Mutating a nanobody against a SpoVT-AbrB domain-containing protein from Hoeflea

The surface covered by this nanobody was formed by both ends of its target, a SpoVT-AbrB domain-containing protein from an unclassified Hoeflea. A helical stretch near the N-terminus lay beside the last helix and its short tail, presenting aliphatic side chains mixed with polar and charged ones. All structures and outcomes described here were computed, and none was measured in an experiment.

Target sequence: MRIEDISKAVPFSERRAALNTMRRRIVEEPLRLVLGKGSGEIEVVLSDQAMARIKREAANHLGEAITEIDASLAALGVEL

Starting nanobody: EVQLVESGGGLVQPGGSLRLSCAASGSTLGLVLMAWYRQAPGKGRELVAGIFSSGGTMYADSVKGRFTISRDNAKNTLYLQMNSLRPEDTAVYYCAFFIRDPRTGGLIQYWGQGTLVTVSS

The two are predicted to dock like this:
Amino acid sequence: MRIEDISKAVPFSERRAALNTMRRRIVEEPLRLVLGKGSGEIEVVLSDQAMARIKREAANHLGEAITEIDASLAALGVEL
Amino acid sequence: EVQLVESGGGLVQPGGSLRLSCAASGSTLGLVLMAWYRQAPGKGRELVAGIFSSGGTMYADSVKGRFTISRDNAKNTLYLQMNSLRPEDTAVYYCAFFIRDPRTGGLIQYWGQGTLVTVSS
Repeated sequence: MRIEDISKAVPFSERRAALNTMRRRIVEEPLRLVLGKGSGEIEVVLSDQAMARIKREAANHLGEAITEIDASLAALGVEL
Repeated sequence: EVQLVESGGGLVQPGGSLRLSCAASGSTLGLVLMAWYRQAPGKGRELVAGIFSSGGTMYADSVKGRFTISRDNAKNTLYLQMNSLRPEDTAVYYCAFFIRDPRTGGLIQYWGQGTLVTVSS
């Protein structure tokens, strides 16, 4: 472990925390799919089964991103 | 603003143990890293151990396996358990909190006044 790596690790740690919060919220909260912005916004209405699949796939992608960040943190000497 | 107060330093024989505490007051919104640094006579200040708000930890090679950094569930108190102390661990130990400033995007460092640890052979 290298002492000088702590400042390099902060951005990775911050990103990991944001991703982990997002992954938790995807599981716990209702998800809405929207197209566009502002006055042009359209909500896409899908079946409960389709939404559950989308939530699962999104959680998986977030987990993969966290795994990559964990590898970067480990290379810097951070143990989780 | 954050104010940090270290305690738990003292004189101990080689092989002994000490537990340092760092109490924080004030707002810790944006806290990303809590760390212990030390400064031995005639040397620069060096990182001893760090714990990220996400829970990850880092240790200097010279203390790994002997020192343990931790925090309580309230998140405003930082600890350093120091076991198997050696004369070369003699230093003033400082607590530091690193907080992300949302206005500038920079890290703001808050430091305690330090607590002296003397390991006397």

Numbering is sequential along each chain and follows no antibody scheme. At the start, CDR1 residue Val32 packed against target Val10 and Glu14, while binder Leu33 and Leu47 met target Ile6. In CDR2, Phe52 lay against target Ala9, Val10, Ser13 and Val78, and Met58 against target Met1, Ile6 and Val78. Binder Ser54 hydrogen-bonded to target Ser13, and binder Thr57 paired backbone to backbone with target Glu79, which also formed a salt bridge with framework Lys64. From CDR3, Arg100 formed a salt bridge with target Glu14, and Leu107 touched target Val10.

Every mutation below was in the nanobody. Each step was built on, and compared with, the best design up to that point, called the reference.

Step 1. Gly50→Arg/Ser54→Asn/Thr57→Ser made predicted binding much weaker. In the reference, these CDR2 positions grazed target Ile6 and hydrogen-bonded to target Ser13 and Glu79, respectively. The variant could not be placed reliably on the target. A long, charged arginine may not have fitted where glycine sat, but its effect could not be separated from the other two. The starting design remained the reference.

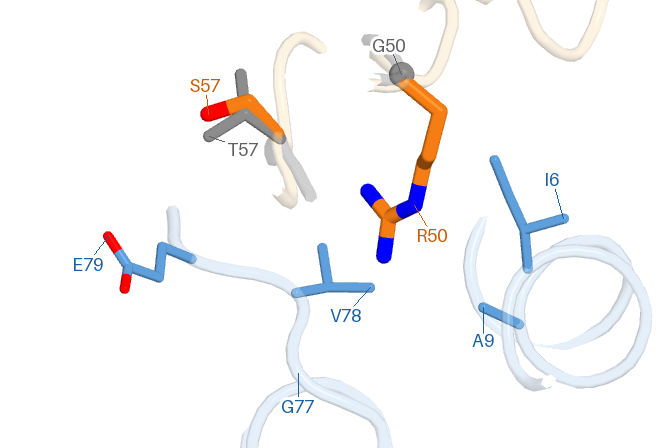
Thr57→Ser and Gly50→Arg laid onto the earlier pose near target Ile6, Val78 and Glu79, with old side chains gray, new ones orange and target residues blue. In every panel, a dashed line is a polar contact in that particular model; the description keeps to bonds found in a majority of the models.

Step 2. Ser53→Gly left predicted binding essentially unchanged. Neither residue made a lasting contact with the target from this CDR2 position, so the serine side chain appeared dispensable. The mutation was not kept.

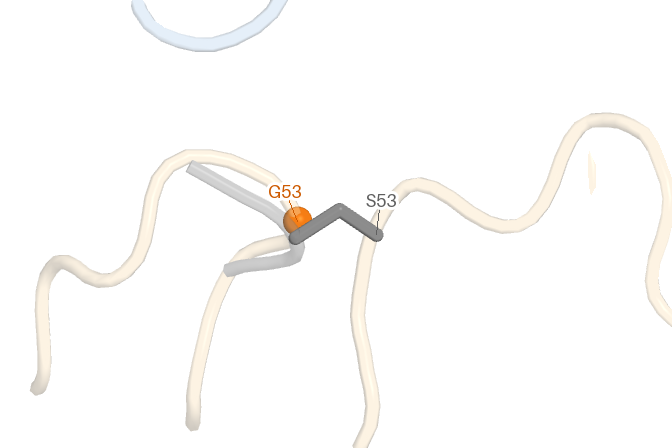
Ser53→Gly, with no target residue close enough to be drawn.

Step 3. With Val32→Ile/Leu33→Ile/Phe52→Trp, predicted affinity decreased sharply. The original side chains together covered target Ile6, Val10 and their neighbors, and the variant had no trustworthy bound arrangement. All three replacements were hydrophobic, which suggested that size and branching mattered as well as nonpolar character. The set was discarded.

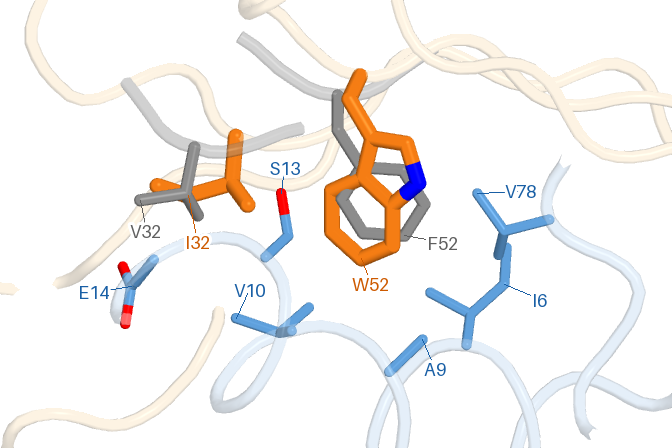
Phe52→Trp and Val32→Ile beside target Ile6, Val10, Ser13 and Glu14.

Step 4. Phe52→Tyr/Met58→Phe/Thr104→Arg reduced predicted binding. Tyr52 retained the old ring's contacts, touched target Ile6 and hydrogen-bonded to its backbone. Phe58 still met target Met1 and Ile6 but exchanged Val78 for Gly77, while CDR3 position 104 had no stable contact before or after. This mixture of gains and losses did not identify the cause, and the reference stood.

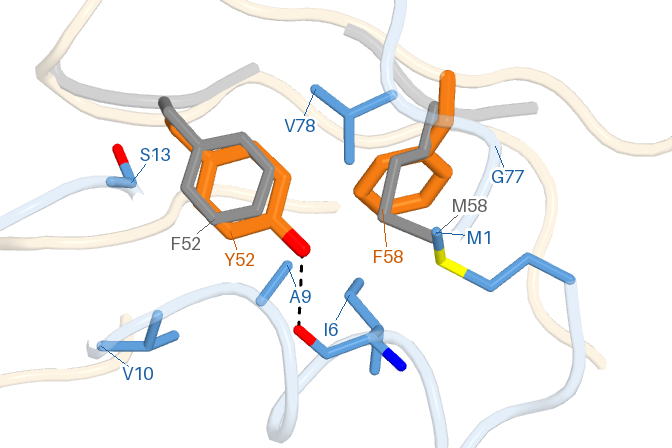
Phe52→Tyr and Met58→Phe among target Met1, Ile6, Val10, Gly77 and Val78.

Step 5. Phe52→Tyr alone improved predicted binding. The ring stayed against target Ala9, Val10, Ser13 and Val78, and a hydrogen bond formed to the backbone of target Ile6. The added hydroxyl probably supplied a polar anchor without disturbing the packing. This variant became the reference, and it implied that the loss in step 4 involved one or both of the accompanying mutations.

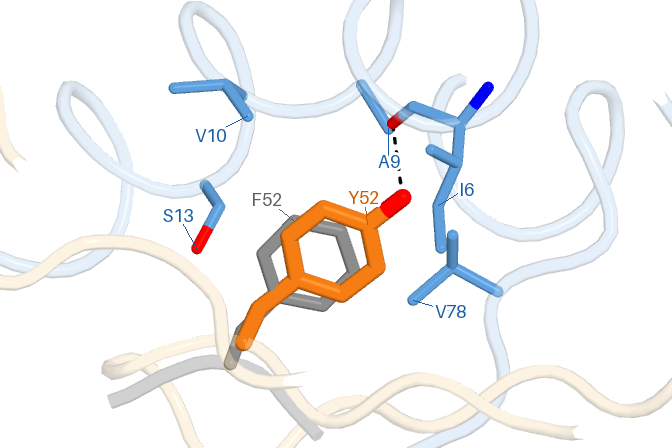
Phe52→Tyr with target Ile6, Ala9, Val10, Ser13 and Val78.

Step 6. After Met58→Phe, predicted binding was far weaker. Methionine had reached target Met1, Ile6, Gly77 and Val78, spanning both ends of the chain, whereas phenylalanine reached only Met1 and Gly77. A rigid ring seemed unable to settle into a space that suited a flexible chain. Met58 was retained.

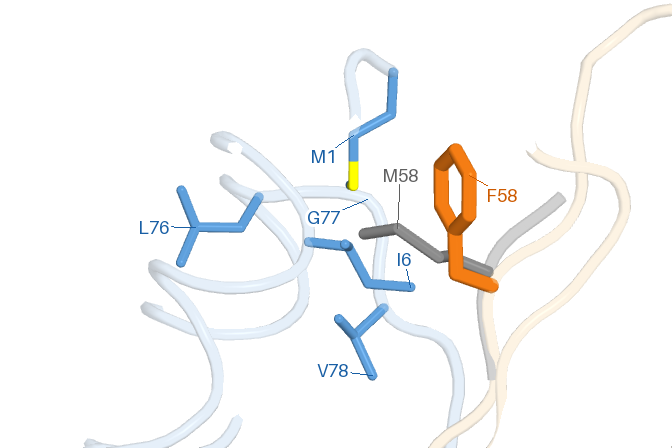
Met58→Phe near target Met1, Ile6, Gly77 and Val78.

Step 7. Leu33→Glu greatly decreased predicted affinity. Leucine had rested on target Ile6 and Val10, and no dependable complex emerged with glutamate. Burying a carboxylate against aliphatic side chains strips away its water without offering a partner, a likely reason for the loss. The reference kept Leu33.

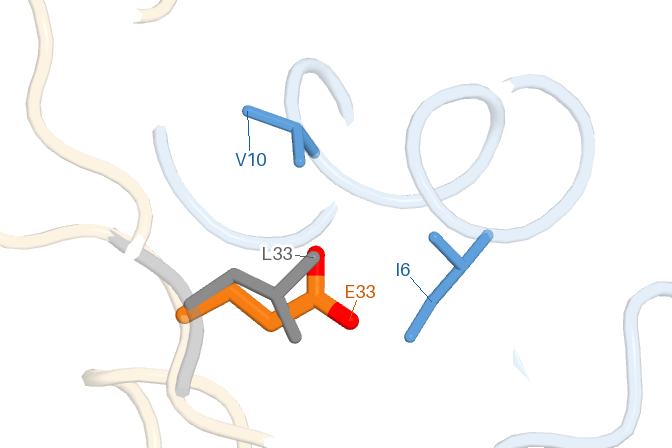
Leu33→Glu beside target Ile6 and Val10.

Step 8. Val32→Ile/Ser54→Phe/Arg100→Lys gave weaker predicted binding. Phe54 replaced the hydrogen bond to target Ser13 with packing against Ser13, Arg16, Leu73 and Leu80. Lys100 preserved the salt bridge to target Glu14, but Ile32 no longer touched that residue. Elsewhere, binder Leu33 and Tyr52 lost target Val10, and binder Leu47 lost target Ile6. The hold on the N-terminal helix had apparently loosened, though no single mutation could be blamed, and the combination was dropped.

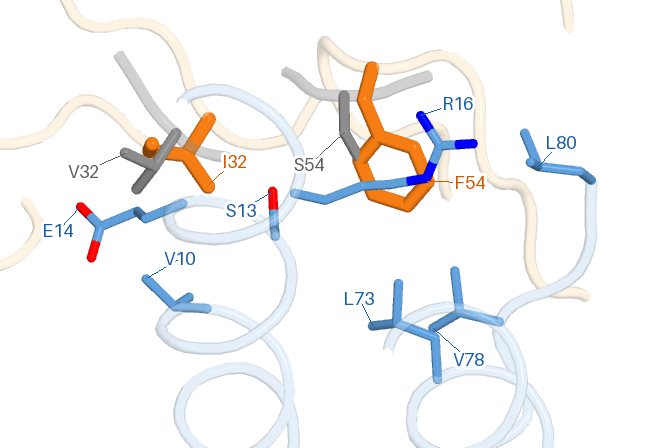
Ser54→Phe and Val32→Ile with target Val10, Ser13, Glu14, Arg16, Leu73 and Leu80.

Step 9. With Arg100→His, predicted binding was about the same. The salt bridge to target Glu14 gave way to a hydrogen bond and packing with that residue, and binder Leu107 lost contact with target Val10. A polar partner for the glutamate therefore seemed about as useful as a full charge pair. Arg100 stayed in the reference.

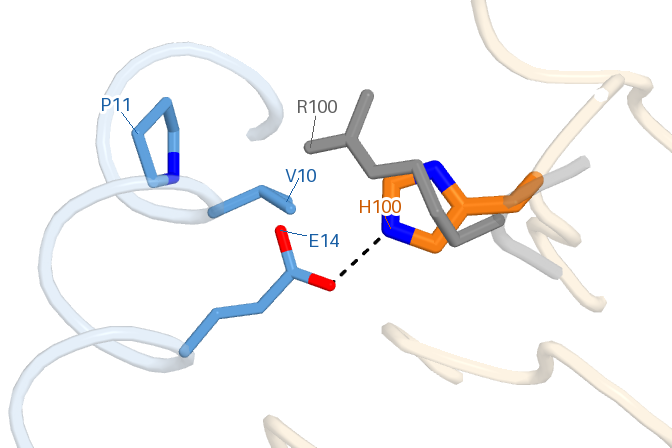
Arg100→His near target Val10, Pro11 and Glu14.

Step 10. Tyr52→Trp strongly reduced predicted binding. Tyrosine had fitted between the target's N-terminal helix and Val78 while bonding to the backbone of target Ile6. The tryptophan variant had no credible placement, as in step 3. Its larger ring system was probably too bulky for the site, and it was not adopted.

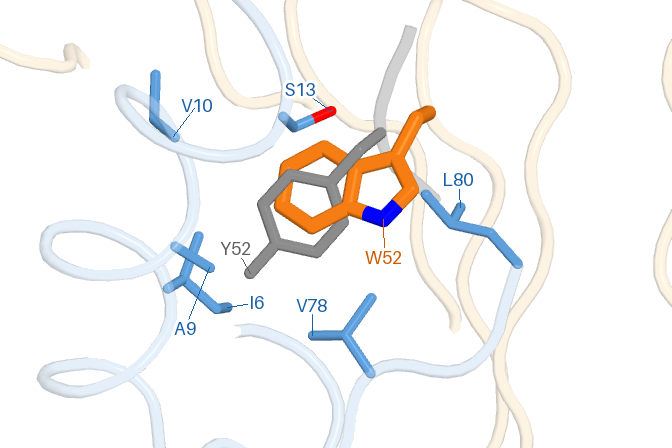
Tyr52→Trp among target Ile6, Ala9, Val10, Ser13 and Val78.

Step 11. Tyr52→Thr/Gly56→Pro/Thr57→Asn caused a large decrease in predicted affinity. The mutations removed the aromatic ring and altered the stretch of CDR2 beside the target's tail, where Gly56 had brushed target Val78, Glu79 and Leu80 and Thr57 had paired with the Glu79 backbone. Lost packing or a proline-constrained loop could each have contributed, but the modelled complex was too uncertain to tell. None was carried forward.

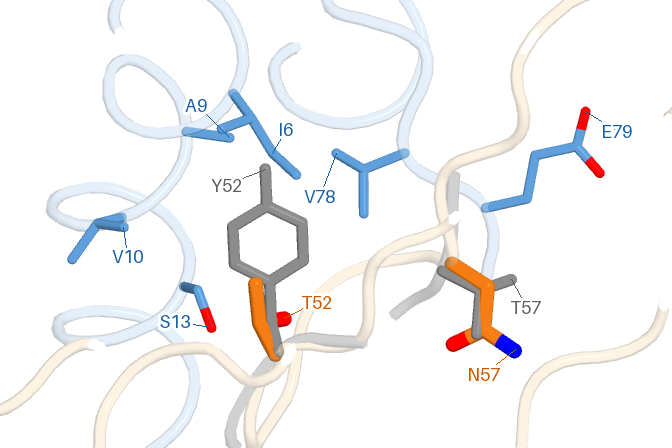
Tyr52→Thr and Thr57→Asn laid onto the earlier pose, with target Ile6, Val10, Val78 and Glu79.

Step 12. Tyr52→Ser left predicted binding much weaker, and the variant found no well-defined position on the target. Serine has a hydroxyl, but it was presumably too short to reach the backbone of target Ile6 or fill the space beside target Ala9, Val10 and Val78. Together with step 10, this pointed to a narrow size preference. Tyr52 remained.

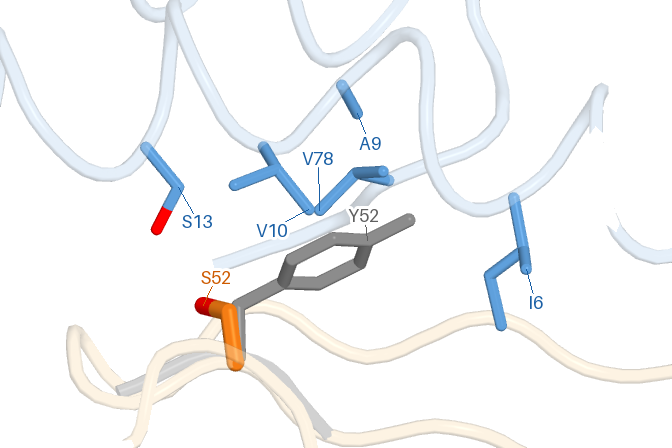
Tyr52→Ser laid onto the earlier pose, beside target Ile6, Ala9, Val10, Ser13 and Val78.

Step 13. Ser54→Phe alone increased predicted affinity. Serine had contacted only target Ser13. Phenylalanine gave up the hydrogen bond there but spread across target Ser13, Arg16, Leu73, Val78 and Leu80, and binder Thr57 gained a hydrogen bond to the backbone of target Glu79. Covering this largely nonpolar patch likely outweighed the lost bond. The variant became the reference, suggesting that the loss in step 8 depended on Val32→Ile, Arg100→Lys or both.

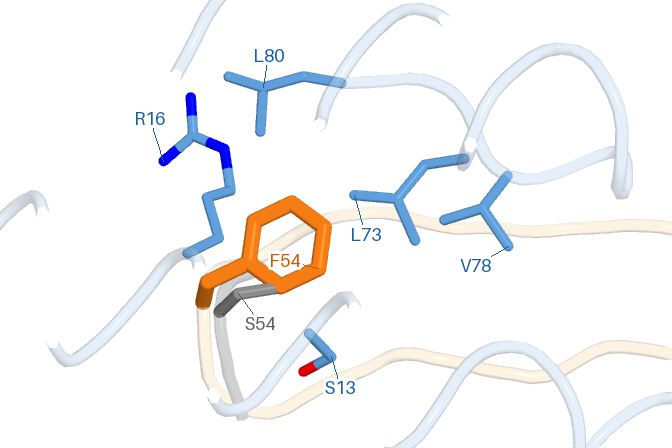
Ser54→Phe with target Ser13, Arg16, Leu73, Val78 and Leu80.

Step 14. Met58→Lys produced no real change in predicted binding. Lysine lost methionine's contacts with target Met1 and Ile6, kept Gly77 and Val78, and hydrogen-bonded to the backbone of target Leu76. The new polar interaction may have offset the lost packing. The reference was not replaced.

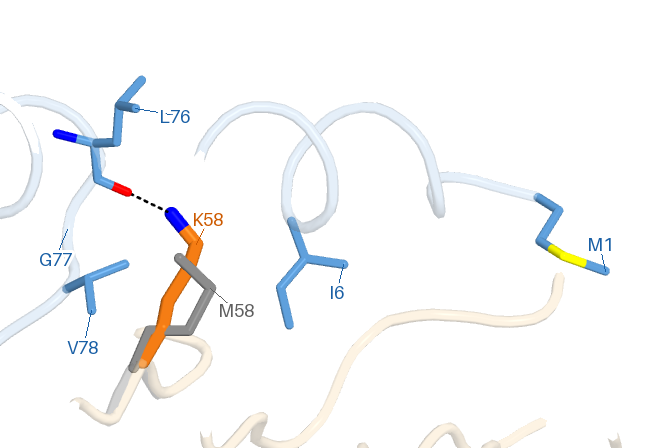
Met58→Lys near target Met1, Ile6, Leu76, Gly77 and Val78.

Step 15. After Met58→Thr, predicted binding was effectively unchanged. Like methionine, threonine touched target Met1, Ile6 and Val78, and it formed a hydrogen bond to the backbone of target Gly77. All three tolerated residues at this position were nonaromatic and reached target Val78, which phenylalanine had not, so fit seemed more important than polarity. Met58 again stayed.

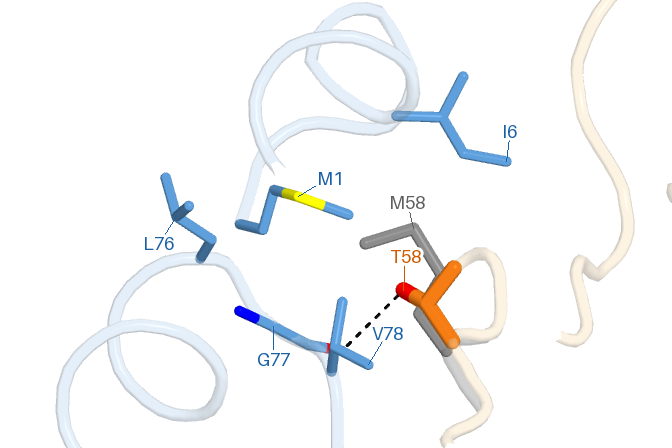
Met58→Thr beside target Met1, Ile6, Gly77 and Val78.

Step 16. Leu33→Phe reduced predicted binding by a wide margin. The ring kept target Ile6 but touched Met1 in place of Val10. Binder Val32 also lost target Val10, and binder Met58 lost target Ile6. The extra bulk probably pushed neighboring side chains off the helix, and the mutation was set aside.

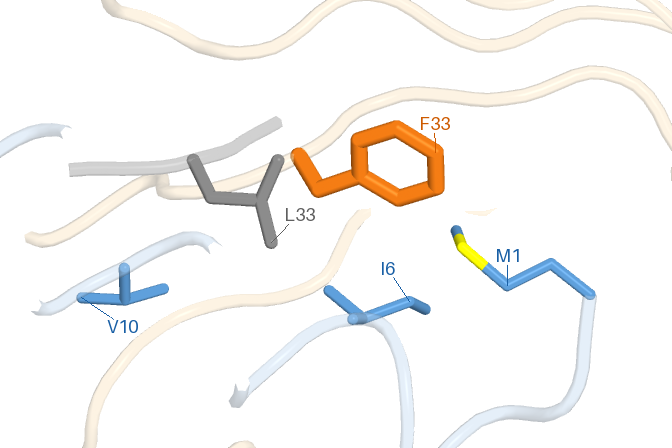
Leu33→Phe with target Met1, Ile6 and Val10.

Step 17. With Leu33→Ile/Ser53→Tyr/Gly56→Arg, predicted binding was far weaker. Leu33 had packed against target Ile6 and Val10, while Ser53 and Gly56 had only skimmed target Ser13 and the tail, respectively. No reliable complex was obtained. Altered branching at position 33, also present in step 3, or crowding by two large CDR2 residues could have been responsible, but neither was tested alone. The reference held.

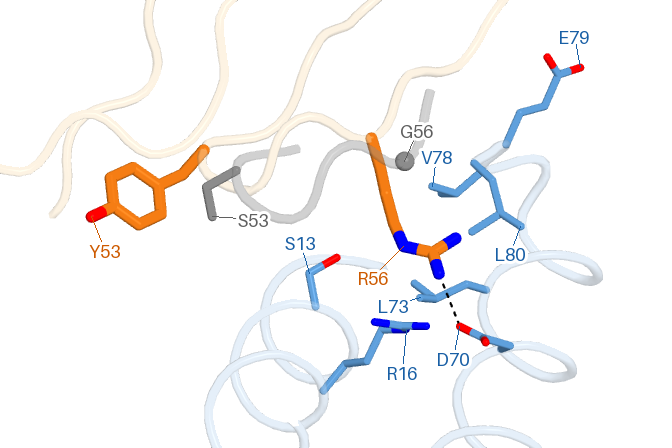
Gly56→Arg and Ser53→Tyr near target Ser13, Arg16, Leu73, Glu79 and Leu80.

Step 18. With Ser53→Gly/Ile99→Phe/Ile108→Pro, predicted binding was stronger. Position 53 only grazed target Ser13 before and after, and CDR3 positions 99 and 108 made no persistent target contact in either design, so the contacts did not explain the gain. An effect on loop shape was possible. Ser53→Gly had been neutral in step 2, but on an earlier background, which left the credit unassigned. All three were carried into the new reference.

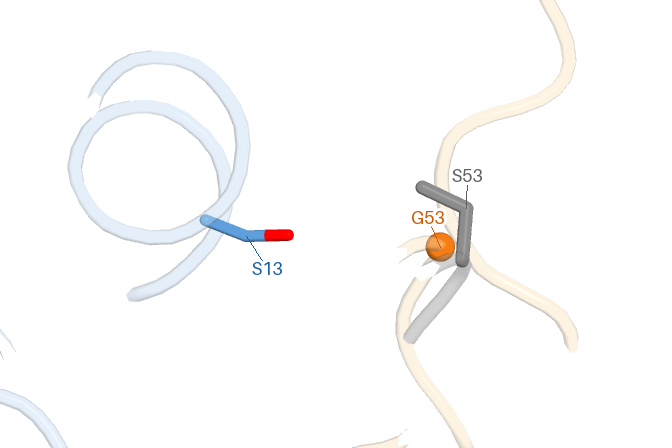
Ser53→Gly beside target Ser13.

The best design overall came from step 18 and carried Phe52→Tyr/Ser53→Gly/Ser54→Phe/Ile99→Phe/Ile108→Pro. Its predicted binding was much stronger than that of the starting nanobody, although confidence in the modelled interface was only moderate.

Final nanobody: EVQLVESGGGLVQPGGSLRLSCAASGSTLGLVLMAWYRQAPGKGRELVAGIYGFGGTMYADSVKGRFTISRDNAKNTLYLQMNSLRPEDTAVYYCAFFFRDPRTGGLPQYWGQGTLVTVSS

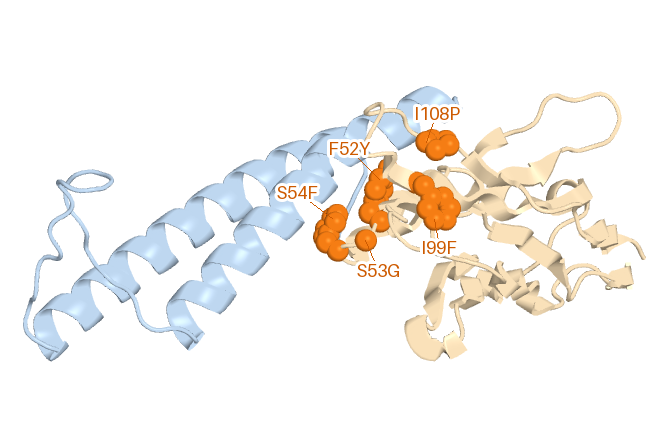
The whole final complex, with the target pale blue, the binder pale orange and side chains that differ from the start as orange spheres.

Taken together, the predictions favored a binder whose CDR2 spanned both ends of the target. Position 52 called for a single aromatic ring, preferably tyrosine with its bond to the backbone of target Ile6. Position 54 did best with phenylalanine across the patch around target Leu73 and Leu80, while binder Thr57 paired with the backbone of target Glu79.

Around that core, binder Val32, Leu33, Leu47 and Leu107 provided aliphatic cover for target Ile6 and Val10, and in the final model binder Tyr37, Phe98 and Trp111 gathered on target Ile3. There was more freedom at position 58, where methionine, lysine and threonine fared alike, and at position 100, where arginine or histidine could partner target Glu14.

The predictions argued against tryptophan or a small residue at 52, glutamate or phenylalanine at 33, and phenylalanine at 58. Replacing binder Gly50 or Gly56 also looked risky, though that evidence came only from combined mutations. Added hydrophobic bulk was favored at 54, where it reached more of the target, and disfavored at 33, 52 and 58, where the existing side chains already appeared to fit.